Redesigning a minibinder for the ferric uptake regulation protein FUR

The target is the ferric uptake regulation protein FUR from Eubacteriales.

Target sequence: MTVKELNQLLKEKGYKFTSQRQYVFEVVTENQGKHLNSQEIFELVRNRFPEIGVATVYRTLSLLEAMGLIYGVDFEDGFRRYDIVKDDEEHRHHHLICLECGAIKEVEEDLLGTIEENIMKKNKFKVINHRVKFYGYCEKCLAKIEHDQ

Starting binder sequence: SIPAILTKQILEKIARVIELKENEPANEDDPDYVTPEVEKLHLEILALENENKREIRKLAKLPGGMEKYEKAMATFKKVSKMIRAAILMPNR

In silico complex, binder last:
């Protein structure tokens, strides 16, 4: 999605394309794959454009999600997190969440394929999507914990 | 507990944001406009939310602390939705 296409879509829905809304969309696009929450997005936008308000960022994210340009997922860490919708998104559903630093890493492999097949066979249920989160400690934090012991 | 104290502070500030927005006229030129007082409260709420999250994460590291973590996280999720709703709330 280009900025010009975003502007036209906003105009068709009765919203004015503003530079502030462009900045929010650009920050999400530049950070694709990181699953940033609203506060992280706000801080990144504010660092570049100090005049931006909290309400503008939050309302823009809500608007972009409603338009289907970004998606939001409520993570078990309590934050709604956003990313750009991509054509090839099969690997985005596996997340490793560090309990120490909060880092989130996407695992590229579909580790659940056999589990999904079993679900389909046993429950007569078509699985079209899944999201799996693993909680633990990243390499850096784990090394710290083991050293302190 | 520190998370409970931070939650109380957040909820008090949410209540004040709602009160201020209910008594302030909508800005026809900028529907996202909020007064400097409301913007300051928004920023304070977000800072408290981040601090609360850091304190809750510490609970998972304690012996037997995973149960406390889960309880505090359940409350945190509810409060986080309230924060978002308060920020999105339009002026009267």
């Amino acid at each position: 999605m280009t900025v010009k296409e975003l502007n036209q879509l906003l105009k068709e829905k009765g919203y004015k394309f503003t530079s502030q809304r462009q900045y929010v969309f650009e920050v999400v696009t530049e950070n694709q794959g990181k699953h940033l929450n609203s506060q992280e997005i706000f801080e990144l936008v504010r660092n570049r454009f100090p005049e931006i308000g909290v309400a503008t960022v939050y309302r823009t994210l809500s608007l972009l999600e409603a338009m289907g340009l970004i998606y939001g997922v409520d993570f078990e860490d309590g934050f709604r997190r956003y990313d750009i919708v991509k054509d090839d998104e099969e690997h985005r559903h596996h997340h490793l969440i560090c309990l120490e630093c909060g880092a989130i890493k996407e695992v590229e492999e579909d580790l659940l394929g056999t589990i999904e097949e079993n679900i389909m066979k046993k429950n007569k249920f078509k699985v079209i999507n899944h999201r799996v989160k693993f909680y633990g400690y990243c390499e850096k934090c784990l090394a710290k914990i083991e050293h302190d012991q | 507990s520190i998370p409970a104290i931070l939650t109380k502070q957040i909820l008090e500030k949410i209540a004040r944001v709602i009160e201020l927005k209910e008594n302030e006229p909508a800005n026809e030129d900028d529907p996202d406009y909020v007064t400097p007082e409301v913007e300051k409260l928004h920023l304070e709420i977000l800072a408290l939310e981040n601090e609360n999250k850091r304190e809750i994460r510490k609970l998972a590291k304690l012996p037997g602390g995973m149960e406390k973590y889960e309880k505090a996280m359940a409350t945190f999720k509810k409060v986080s939705k309230m924060i978002r709703a308060a920020i999105l709330m339009p002026n009267r």

All structures and binding effects here are computed estimates that experiments would have to confirm.

The first step is L46A+K77Y, and against the target this form is predicted to perform far worse than the starting design. Binder L46 rests against target Q39, V54 and Y58, while binder K77 forms a salt bridge with target E76. Alanine gives up most of that hydrophobic bulk and tyrosine gives up the charge. Either could matter, but the variant has no reliable modelled position on the target.

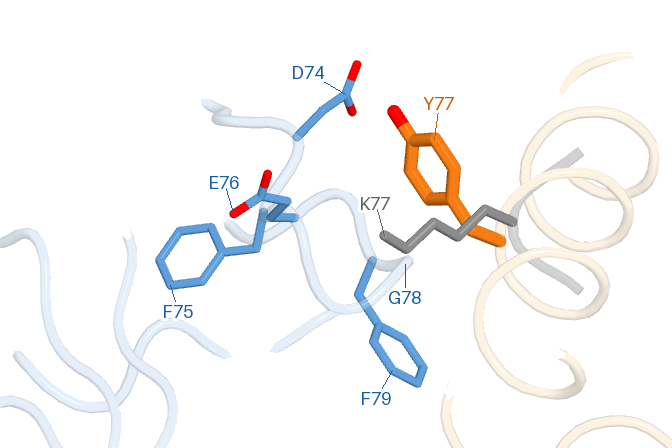
Binder edit K77Y beside target D74, E76, G78 and F79, with the old side chain in gray, the new one in orange and target residues in blue. Only one of the repeated predictions is pictured each time, with dashes for its possible hydrogen bonds; the text follows the consensus of the predictions, so the two can differ.

The L88E+P90K edits boost predicted affinity for the target. At the end of the binder's third helix, glutamate keeps leucine's contacts with target Y58 and R59 and adds a hydrogen bond to target S62. An acid plausibly suits this spot beside an arginine. Binder position 90 only grazes target R59 either way, while binder R84 gains a salt bridge with target D74. The edits share the credit, and this variant becomes the running best.

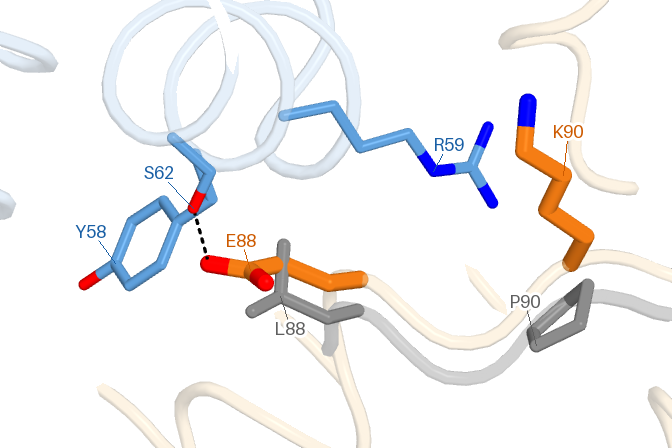
Binder edits L88E+P90K with target Y58, R59 and S62.

With L46H+N50V on the binder, computed binding is sharply down from the running best. In the second helix, histidine reaches target F42 and E43 but leaves V54 and Y58, and valine cannot make asparagine's hydrogen bond to target Q39. A new hydrogen bond to target E43 seems poor compensation.

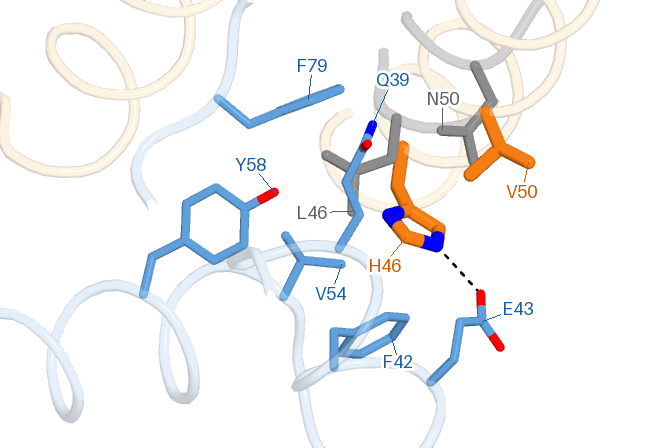
Binder edits L46H+N50V with target Q39, F42, E43, V54 and Y58.

The L46Y+E49F variant is expected to bind much less tightly than the running best. Both new rings lie against target F79, but binder position 46 loses target V54 and Y58, and position 49 loses its hydrogen bond to target Q39. Aromatic bulk apparently cannot replace those particular contacts.

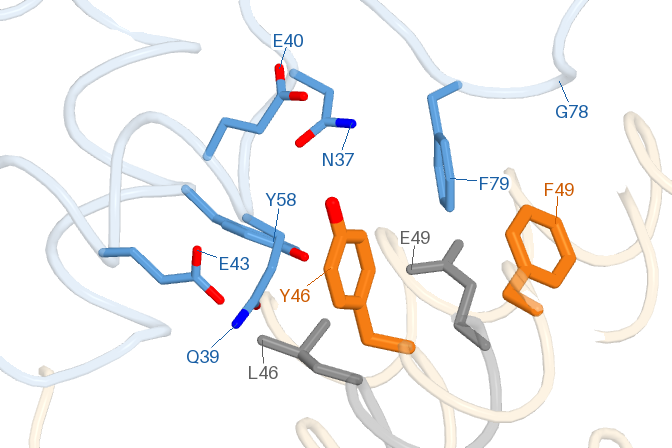
Binder edits L46Y+E49F with target Q39, Y58 and F79.

If we introduce D29N+E88Y, the prediction is far looser binding. Binder D29, in a loop, only brushes target K16, whereas binder E88 engages target Y58, R59 and S62. That makes the tyrosine the likelier culprit, though each edit removes a negative charge and there is no dependable model of the complex.

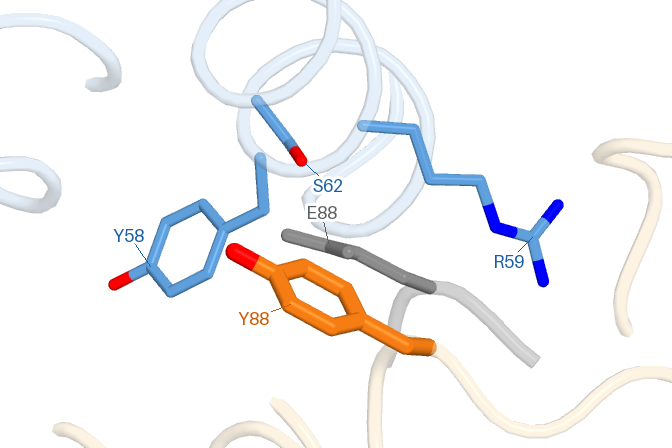
Binder edit E88Y with target Y58, R59 and S62.

As modelled, D29S+E49K looks like a much worse binder than the running best. Binder E49 hydrogen bonds to target Q39 and leans on target F79. Lysine reverses the charge and cannot accept a hydrogen bond, which may spoil that arrangement. No convincing bound structure emerges, and the loss of binder D29 could also contribute.

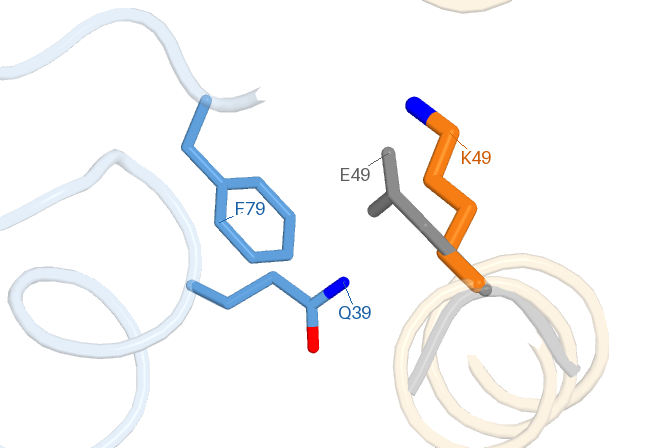
Binder edit E49K, laid onto the earlier design's pose, with target Q39 and F79.

Against the target, the E39Q+R57K form is predicted to outperform the running best. The binder's new Q39, in the second helix, keeps the hydrogen bond to the backbone of target V54 and also settles against target G53. A neutral amide may be easier to bury there than an acid. Binder position 57 stays peripheral. The gain comes even though binder K61 loses its salt bridge with target E100 and binder M73 parts from target D77. Both edits join the running best.

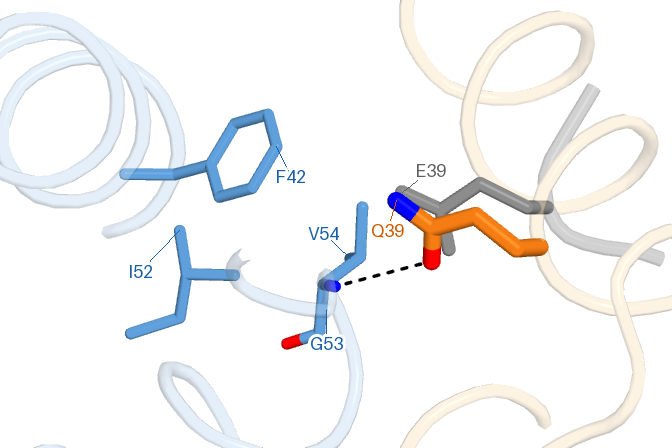
Binder edit E39Q with target F42, I52, G53 and V54.

The D32N+E88D edits severely compromise predicted affinity. Both look conservative, but the binder's loop residue D32 forms salt bridges with target R21 and R59, which asparagine cannot do. Aspartate at binder position 88 keeps the charge but may be too short to reach target S62. These remain inferences, since the variant cannot be placed with confidence.

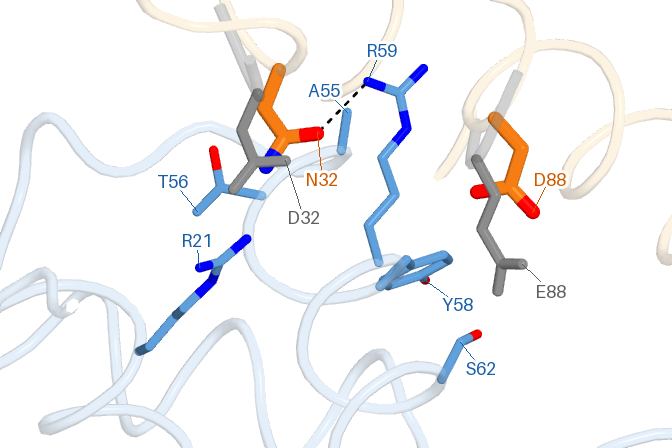
Binder edits D32N+E88D with target R21, T56, Y58, R59 and S62.

The next step puts P31R+K57E on the binder, and computed binding is about flat. Binder position 31 hydrogen bonds to target R59 through its backbone, and arginine preserves that bond. Binder K57 only skims target E100, and glutamate makes no lasting contact. Neither side chain appears to carry much weight, and the running best stays as it is.

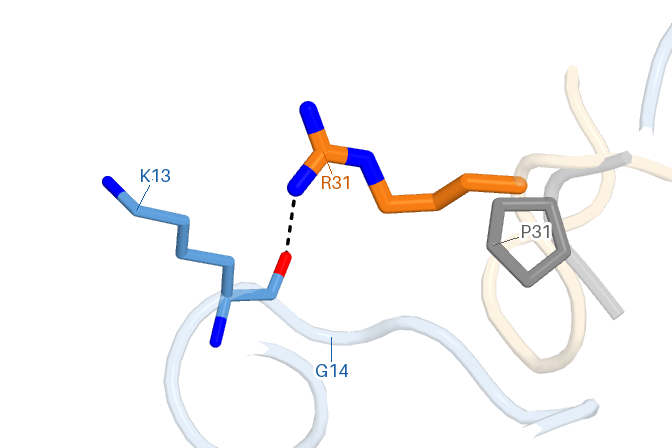
Binder edit P31R with target K13 and G14.

The V34L+L46M variant is expected to bind far less tightly than the running best. The binder's new loop leucine touches target A55, while methionine keeps target Q39 and V54 but trades Y58 for F42. Binder E88 also loses target Y58, and binder L43 loses target V54. Hydrophobic character alone may not be enough here, and leucine's branched shape could matter.

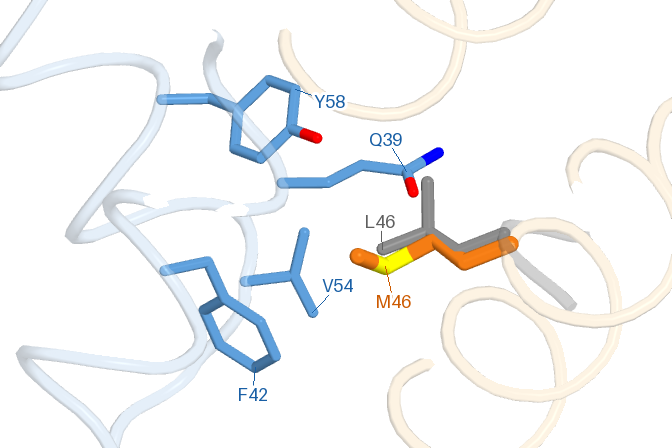
Binder edit L46M with target Q39, F42, V54 and Y58.

If we introduce F76A+K77E, we can expect looser binding. In the binder's third helix, F76 covers target G78 and F79, while alanine hardly reaches G78. Glutamate at binder position 77 loses the salt bridge with target E76 and puts a negative charge near target D74. Lost packing and repulsion are both plausible causes.

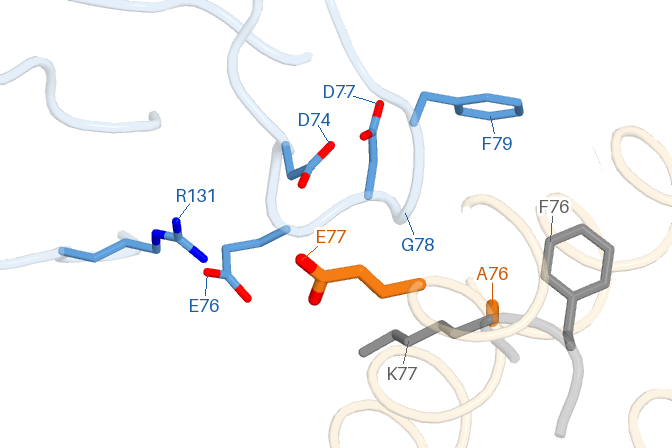
Binder edits F76A+K77E with target D74, E76, G78 and F79.

The F76V+R84H variant looks like a worse binder than the running best in the predictions. Valine, like alanine, seems too small to cover target G78 and F79. Histidine at binder position 84 still meets target Y58, but lacks arginine's contact with target R80 and its salt bridge with target D74, probably because it is shorter and mostly uncharged.

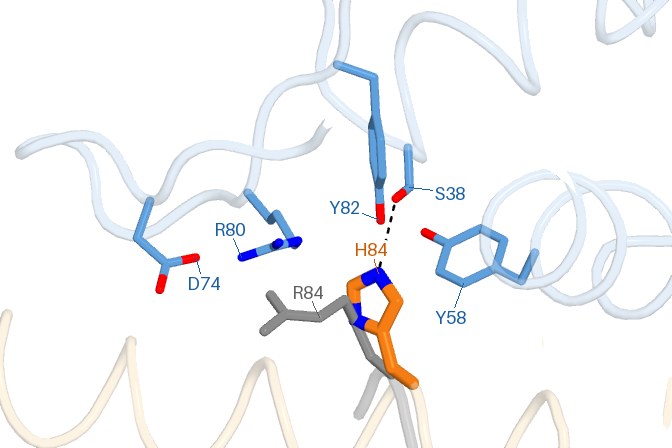
Binder edit R84H with target Y58, D74, R80 and Y82.

Against the target, the D32Y+L46N form is computed to perform far worse than the running best. Tyrosine removes the binder acid that pairs with target R21 and R59, and asparagine puts a polar group where leucine meets target V54 and Y58. No trustworthy complex results, and the two effects cannot be separated.

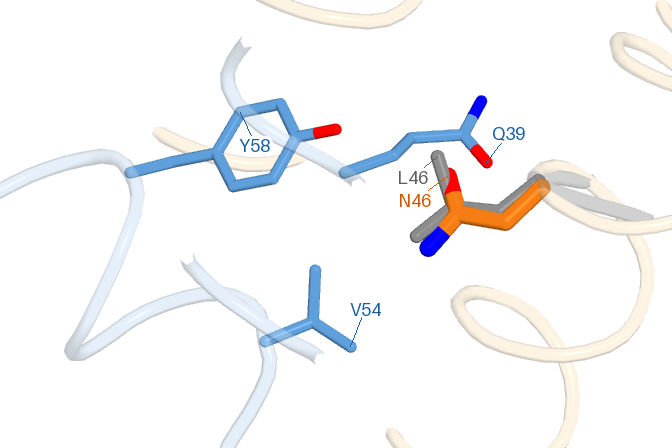
Binder edit L46N, laid onto the earlier design's pose, with target Q39, V54 and Y58.

The D32N+N50H edits greatly reduce predicted affinity. Binder position 32 again loses its charge, and the bulkier histidine may disturb the hydrogen bond from binder N50 to target Q39. As with every variant that replaces binder D32, the way it sits on the target is left uncertain.

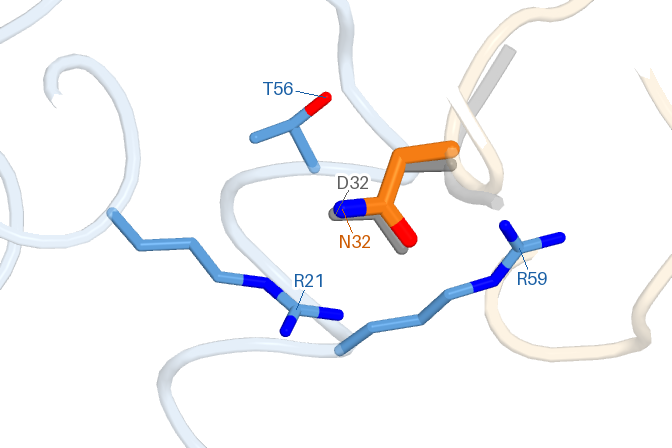
Binder edit D32N, laid onto the earlier design's pose, with target R21, T56 and R59.

With K57Y+I87Y on the binder, modelled binding is far below the running best. Binder Y57 finds new contacts with target I97 and L99, while binder Y87 keeps target V54 and Y58 but loses A55. Binder Q39 and L46 both let go of target V54, suggesting that one or both large rings shift the second helix out of place.

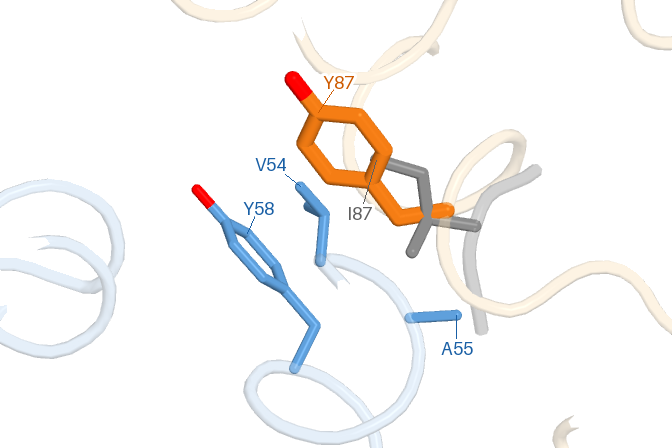
Binder edit I87Y with target V54, A55 and Y58.

The best design overall carries E39Q+R57K+L88E+P90K. It is predicted to bind better than the start, with a confidently modelled interface.

Final binder sequence: SIPAILTKQILEKIARVIELKENEPANEDDPDYVTPEVQKLHLEILALENENKREIKKLAKLPGGMEKYEKAMATFKKVSKMIRAAIEMKNR

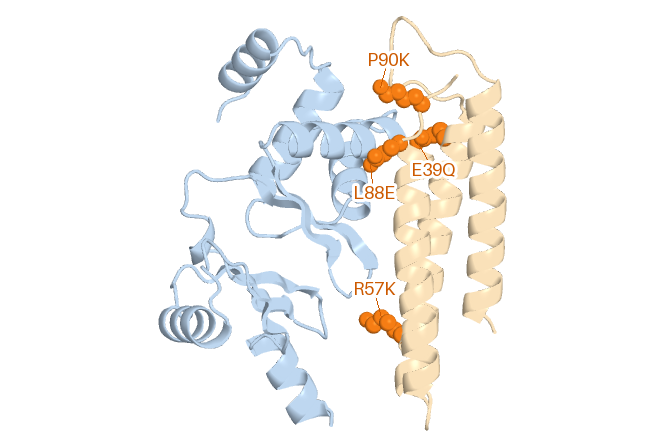
The whole final complex, with the target in pale blue, the binder in pale orange and the side chains that differ from the start as orange spheres.

Because every step pairs two edits, the preferences of single positions are inferred. The predictions favor branched hydrophobic side chains, binder L46 and I87, against target V54 and Y58. Every variant replacing L46 fares far worse, whether the newcomer is small, polar, aromatic or flexible. They also favor a large ring at binder position 76, over target G78 and F79.

Around that packing, they favor complementary charges: binder D32 for target R21 and R59, binder K77 for target E76, and binder R84 for target D74. Hydrogen bonds complete the fit, from binder E49 and N50 to target Q39, from binder Q39 to the backbone of target V54, and from binder E88 to target S62.

Binder positions 31 and 57 appear more forgiving. Elsewhere on the binder, the predictions argue against neutralizing D32, reversing the charge of E49 or K77, shrinking F76, shortening R84 or E88, and putting tyrosine at 87 or 88.